How can a nanobody grip a surface where acidic side chains crowd around hydrophobic ones? Covering nonpolar groups is favorable, but burying a carboxylate without a partner is costly. That is the problem at this largely helical site on a TetR family transcription regulator from Halomonadaceae.

Target sequence: MSSTTTPALRRVLNAAVVQFARHGYEGASLSRIAADAGIRKASLYSHVKSKDELFLAVFEDALEVEARFAHECFEAPEPTLPGLRYCESLLARYADSDHFRFLLRTSYIPPESLFHELQEGYEGYMQQLLMDFTAALRRHVGGGLADQDAEVMGHAYMGLVDSLHVALIYIGQERFEARVDALERLMNESIERLVAGARHD

Starting nanobody: EVQLVESGGGVVQPGGSLRLSCVASRINSFGIGKAWYRQTPGNQRDWLATIKILFDTDYADSVKGRFTVSRDNAKNTVYLQMNSLRPEDTALYYCRDIFGAYWGQGTLVTVSS

This is the structural model for those sequences.
Amino acid sequence: MSSTTTPALRRVLNAAVVQFARHGYEGASLSRIAADAGIRKASLYSHVKSKDELFLAVFEDALEVEARFAHECFEAPEPTLPGLRYCESLLARYADSDHFRFLLRTSYIPPESLFHELQEGYEGYMQQLLMDFTAALRRHVGGGLADQDAEVMGHAYMGLVDSLHVALIYIGQERFEARVDALERLMNESIERLVAGARHD
Amino acid sequence: EVQLVESGGGVVQPGGSLRLSCVASRINSFGIGKAWYRQTPGNQRDWLATIKILFDTDYADSVKGRFTVSRDNAKNTVYLQMNSLRPEDTALYYCRDIFGAYWGQGTLVTVSS
Repeated sequence: MSSTTTPALRRVLNAAVVQFARHGYEGASLSRIAADAGIRKASLYSHVKSKDELFLAVFEDALEVEARFAHECFEAPEPTLPGLRYCESLLARYADSDHFRFLLRTSYIPPESLFHELQEGYEGYMQQLLMDFTAALRRHVGGGLADQDAEVMGHAYMGLVDSLHVALIYIGQERFEARVDALERLMNESIERLVAGARHD
Repeated sequence: EVQLVESGGGVVQPGGSLRLSCVASRINSFGIGKAWYRQTPGNQRDWLATIKILFDTDYADSVKGRFTVSRDNAKNTVYLQMNSLRPEDTALYYCRDIFGAYWGQGTLVTVSS
């Protein structure tokens, strides 16, 4: 898979995500981004025509990075419950990834001029999670899983992930971990019923 | 609500060319990257090409060298130039934001002798 992203553009995107994640749209400075990328501000304009365009390019990049991370959480076998590895990874990911902090913070408080683009991109990220969870659930339960049960469980999982994303921004580590534990218990009870039902049918 | 409308499909002989267009409903908005897909009856949609907001492109192996994606951000339009068309390129063609949730009506391309 080849890419046309130049090394200079990559440095710009990497510098920009740090600035936007730390300072938000309004607080980020194109002059600081250029300096951090090791280029002149005038050279930055050869890559982007505006702060909005740069912000959207950074958002696009963050979606790709974090969608890949999320998908990888579902690739390996999950010894306990489908979807738990993603949920358990979120606290560390939020601490370690400028892309993830940027993605979540921007999705909840978007600049007005970019609201629709950001909403649509975040919905797509969540839709990918739903697809990965549903596939993992079907593998776990087996051939007796009815489509309507998979749909109900998928909606429940999305609600749980939404709650965890909010918790990363607003509720702190202790409450986050307690929430994950509670959700694991509820999901386990529901999935056990689906497994038992599939075996009898 | 952002809607993408595909157009430019039609009937063409093998070896021919077509240019498809994908127009976003909001003229003044910068969209994130767009991707082209195609679908034949009874099959899932196949990804063909992506163009990012800063013009990076990527292509499926099946169309690399024959298809070219481009974008005009001032017109909020993405294009797919299809050259050296083959009968197996016959499909309904869709454009979508790379992380969008919706599919449009698509535009039909028929390649037949």

Every structure and every effect on binding described here comes from computation, not measurement. Numbering is sequential along each chain and follows no antibody scheme. Each design is compared with its parent, the best design so far.

## Design 1: p.Thr57Val

What happens when a methyl group replaces this CDR2 hydroxyl?

The substitution is predicted to destabilize the complex and is dropped. Thr57 hydrogen-bonds through its backbone to target Thr4, whereas the variant cannot be placed reliably. Valine has the same backbone, so that bond does not explain the result.

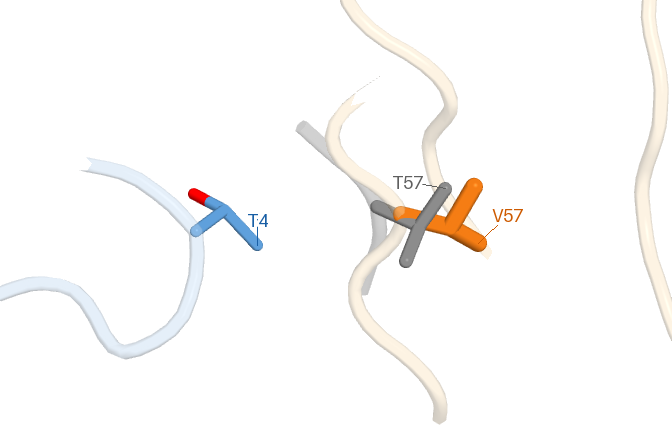
The p.Thr57Val site beside target Thr4, with the old side chain gray, the new one orange and target residues blue. Dashes in these pictures mark polar contacts in a single prediction; some don't hold up in repeat predictions, and the text doesn't count them.

## Design 2: p.Phe30Trp

How does a larger aromatic group fare here in CDR1?

Tryptophan is predicted to destabilize the complex, so phenylalanine stays. Phe30 rests against target Asp52, Glu53 and Leu56. No dependable pose emerges for the variant, perhaps because the double ring fits this patch poorly.

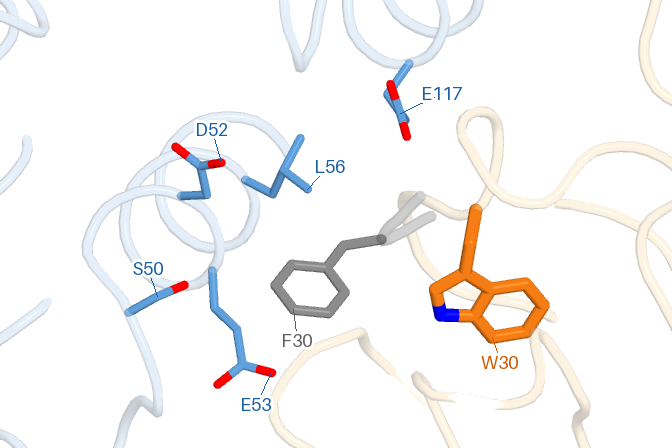
The p.Phe30Trp site with target Asp52, Glu53 and Leu56.

## Design 3: p.Ser29Lys

What does a positive charge do at this CDR1 position?

It is predicted to stabilize the complex, and this design becomes the parent. Ser29 hydrogen-bonds to target Glu117, while Lys29 reaches the backbone of target Ser113. Elsewhere, binder Ala101 gains contact with target Gln127, and binder Arg26, Asp56 and Asp58 give up some interactions. Lysine may suit the acidic surroundings, although it forms no salt bridge.

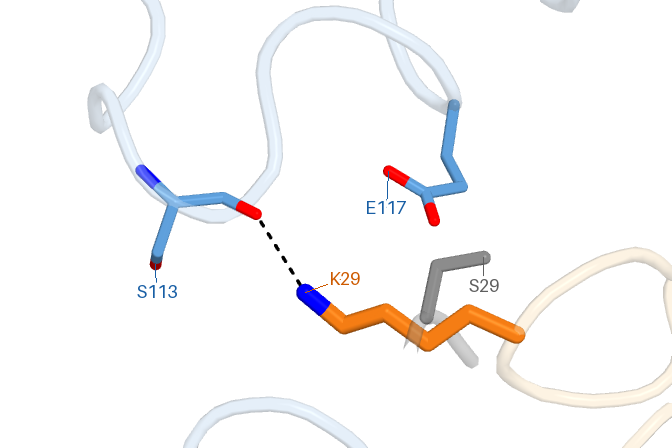
The p.Ser29Lys site with target Ser113 and Glu117.

## Design 4: p.Leu54Tyr

What follows when this CDR2 leucine becomes aromatic?

The substitution is predicted to destabilize the complex greatly and is discarded. Leu54 nestles among target Val48, Glu53 and Ala57, but the variant has no trustworthy pose. Tyrosine is probably too long and rigid for that space.

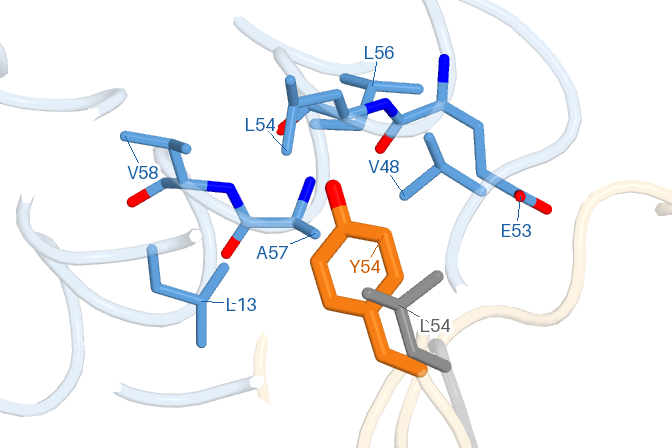
The p.Leu54Tyr variant laid onto the parent's pose, near target Val48, Glu53 and Ala57.

## Design 5: p.Phe99Trp

How does tryptophan compare with phenylalanine in CDR3?

It is predicted to destabilize the complex, leaving the parent in place. Phe99 lies against target Phe59, Glu60, Leu63 and Gly121, whereas Trp99 shifts to target Leu63, Glu64 and Ala67. Binder Thr57 loses its bond to target Thr4, and binder Ala101 leaves target Gln127, suggesting that the extra bulk disturbs the wider fit.

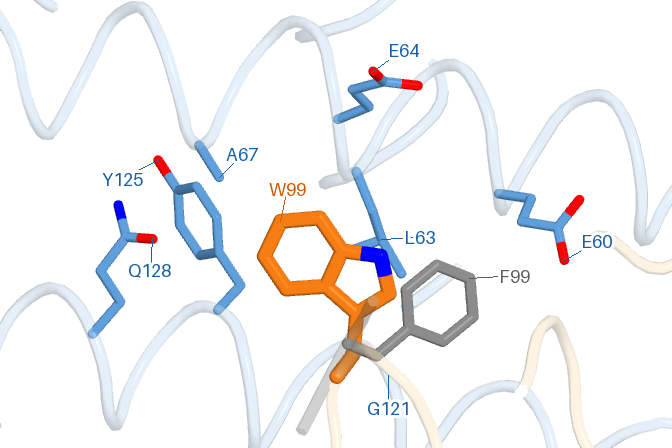
The p.Phe99Trp site with target Glu60, Leu63, Glu64 and Ala67.

## Design 6: p.Leu54Thr

What about a smaller, polar residue at binder position 54?

Threonine is predicted to destabilize the complex and is not kept. It touches only target Leu9, forfeiting leucine's contacts with target Val48, Glu53 and Ala57. Binder Lys52 also loses its packing against target Glu60. Threonine seems too short to fill the hollow.

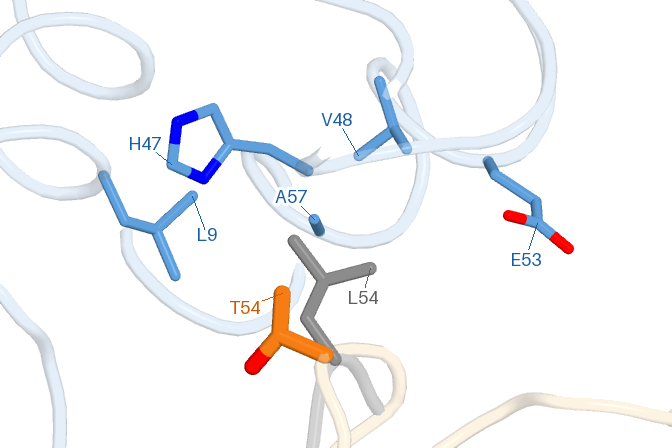
The p.Leu54Thr site with target Leu9, Val48, Glu53 and Ala57.

## Design 7: p.Asp56Asn

What comes of turning this CDR2 carboxylate into an amide?

The change is predicted to stabilize the complex and is carried forward. Asn56 keeps aspartate's hydrogen bond to target Thr5 and its contact with target Leu9, though packing against Thr5 lapses. Binder Trp47 and Asp58 now meet target Met1 and Ser3, respectively, and binder Tyr59 bonds backbone to backbone with target Ser2. A neutral amide plausibly costs less to bury against an acidic protein.

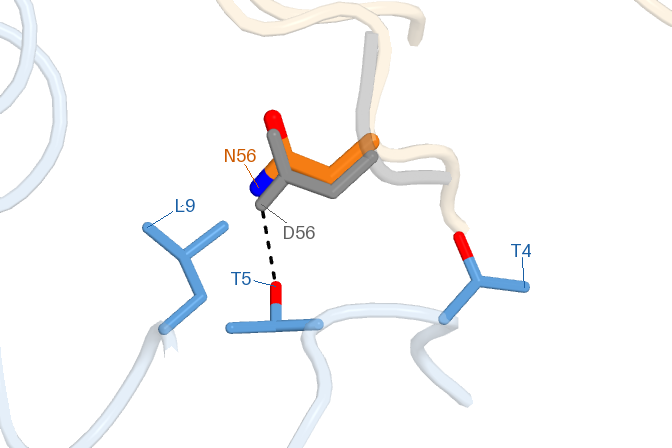
The p.Asp56Asn site with target Thr4, Thr5 and Leu9.

## Design 8: p.Asn28Gly

What is the effect of removing this CDR1 side chain?

Predicted stability is essentially unchanged, and the parent stands. Asn28 has no persistent target contact, and Gly28 only grazes target Glu117. Binder Phe99 gains contact with target Glu64, possibly offsetting packing lost by binder Phe30 and Ile32.

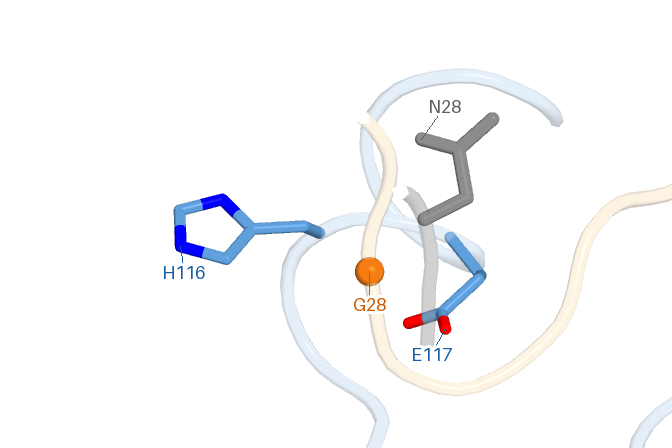
The p.Asn28Gly site near target His116 and Glu117, with the parent laid onto the variant's pose.

## Design 9: p.Leu54Thr

How does this substitution fare now that the parent carries Asn56?

Here it is predicted to destabilize the complex severely, so leucine remains. Leu54 contacts target Leu9, Val48, Glu53 and Ala57, while the variant finds no convincing pose. The results in both parents suggest that leucine's nonpolar reach matters.

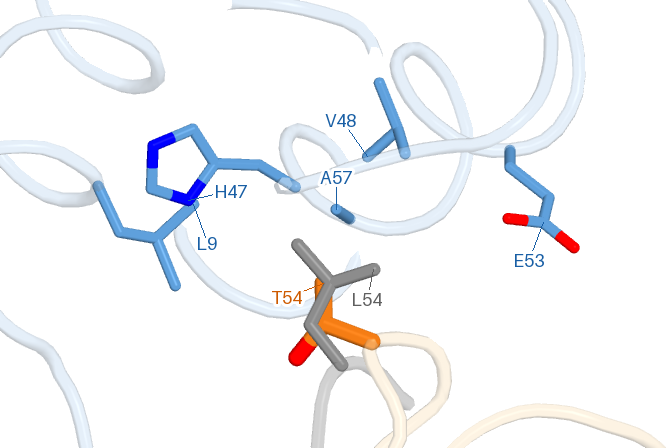
The p.Leu54Thr site among target Leu9, His47, Val48, Glu53 and Ala57.

## Design 10: p.Ile32Phe

What happens when a ring replaces this branched CDR1 side chain?

Phenylalanine is predicted to stabilize the complex and joins the parent. Ile32 touches only target Glu117, whereas Phe32 also reaches target Leu56, Phe59, Glu60 and Gly121, apparently filling space between helices. Among other shifts, binder Asn28 gains a hydrogen bond to target Glu120, and binder Phe30 trades target Leu114 and Glu117 for Glu53.

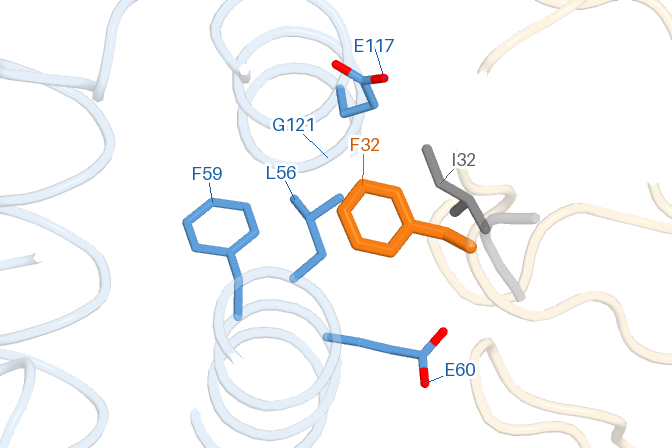
The p.Ile32Phe site with target Leu56, Phe59, Glu60, Glu117 and Gly121.

## Design 11: p.Tyr59Phe

Does this CDR2 hydroxyl matter?

Its removal is predicted to leave stability about the same and is not adopted. In this parent, Tyr59 merely brushes target Ser2, and Phe59 makes no lasting contact, so little appears to be at stake.

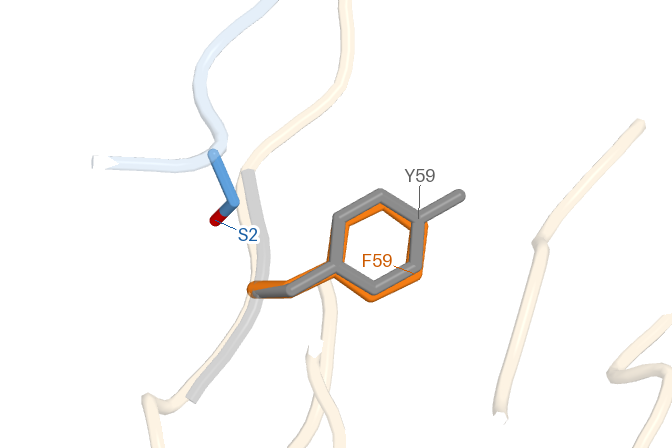
The p.Tyr59Phe site beside target Ser2.

## Design 12: p.Ala101His

What does a polar ring do in place of this CDR3 methyl group?

Histidine is predicted to stabilize the complex, giving a new parent. Ala101 contacts only target Met131. His101 adds packing against target Gly124, Gln127 and Gln128, plus a hydrogen bond to the Gly124 backbone. Electrostatics may also contribute: binder Arg26 gains a salt bridge to target Glu120, and binder Asp97 no longer sits close to that like charge.

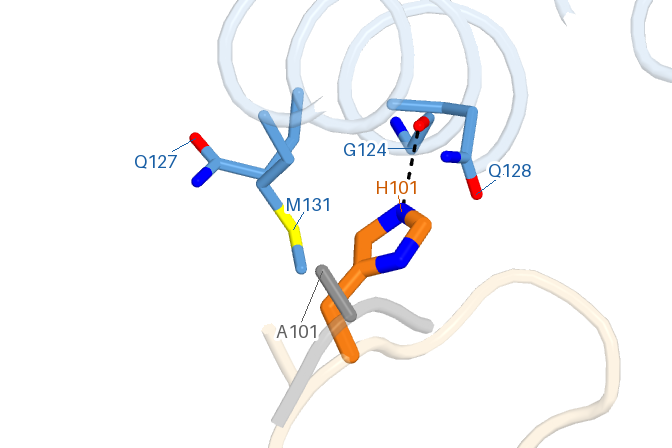
The p.Ala101His site with target Gly124, Gln127, Gln128 and Met131.

## Design 13: p.Ile98Leu

Does the branch point of this CDR3 side chain make a difference?

The complex is predicted to be about equally stable, and isoleucine is retained. Both isomers lean on target Glu60 and Glu64, which may explain the tie, although binder Tyr102 loses its hydrogen bond to target Gln127.

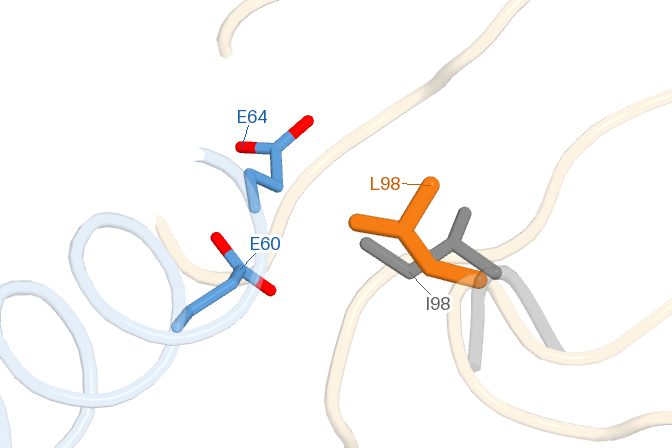
The p.Ile98Leu site with target Glu60 and Glu64.

## Design 14: p.Asn56Leu

How does a hydrocarbon compare with the amide at binder position 56?

Leucine is predicted to destabilize the complex and is set aside. It keeps asparagine's contact with target Leu9 and touches target Thr5, but the hydrogen bond to Thr5 disappears. That missing bond is the likely cost.

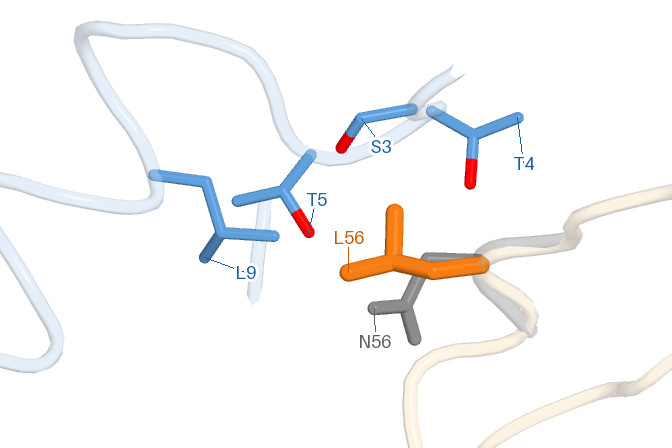
The p.Asn56Leu site with target Thr5 and Leu9.

## Design 15: p.Phe55Asp

What results when an acid replaces this CDR2 ring?

Predicted stability hardly moves, and the parent is kept. Phe55 has no consistent target partner and Asp55 only skims target Ser3, so this position probably faces mostly solvent.

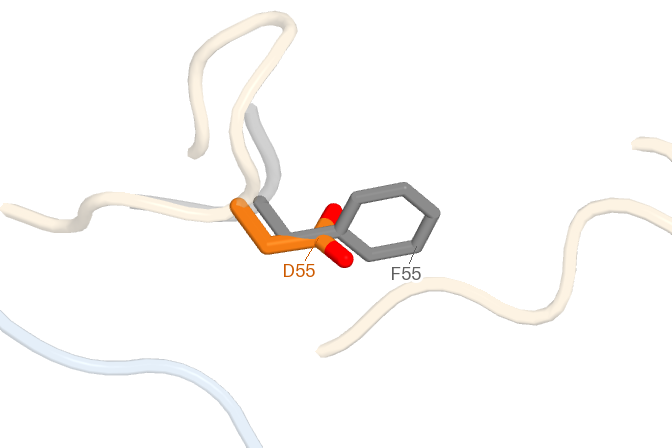
The p.Phe55Asp site, with no target residue near enough to draw.

## What the predictions favor

The best design is design 12, carrying p.Ser29Lys + p.Ile32Phe + p.Asp56Asn + p.Ala101His. Its complex is confidently modelled and predicted to be far more stable than the starting one.

Final nanobody: EVQLVESGGGVVQPGGSLRLSCVASRINKFGFGKAWYRQTPGNQRDWLATIKILFNTDYADSVKGRFTVSRDNAKNTVYLQMNSLRPEDTALYYCRDIFGHYWGQGTLVTVSS

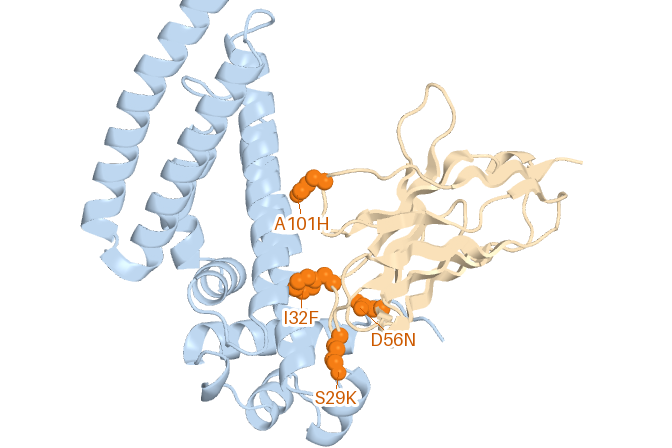
The whole final complex, with the target pale blue, the binder pale orange and side chains that differ from the start as orange spheres.

The predictions favor a closely fitted hydrophobic core. Binder Phe30, Phe32, Ile53, Leu54, Ile98 and Phe99 cover the target helix from Glu53 to Glu64, with leucine serving about as well at binder position 98.

Polar partners meet the target's acids. The backbones of binder Gly33 and Ile53 bond to target Glu60, binder Lys52 pairs with target Glu64, and binder Arg26 and Asn28 engage target Glu120. At the binder's edges, the predictions prefer a neutral hydrogen-bonding amide at 56, a histidine that both packs and bonds at 101, and lysine at 29, although that lysine has no steady contact in the final model.

Binder positions 28, 55 and 59 tolerate the substitutions tried. The predictions argue against tryptophan at 30 or 99, tyrosine or threonine at 54, valine at 57, and aspartate or leucine in place of the amide at 56.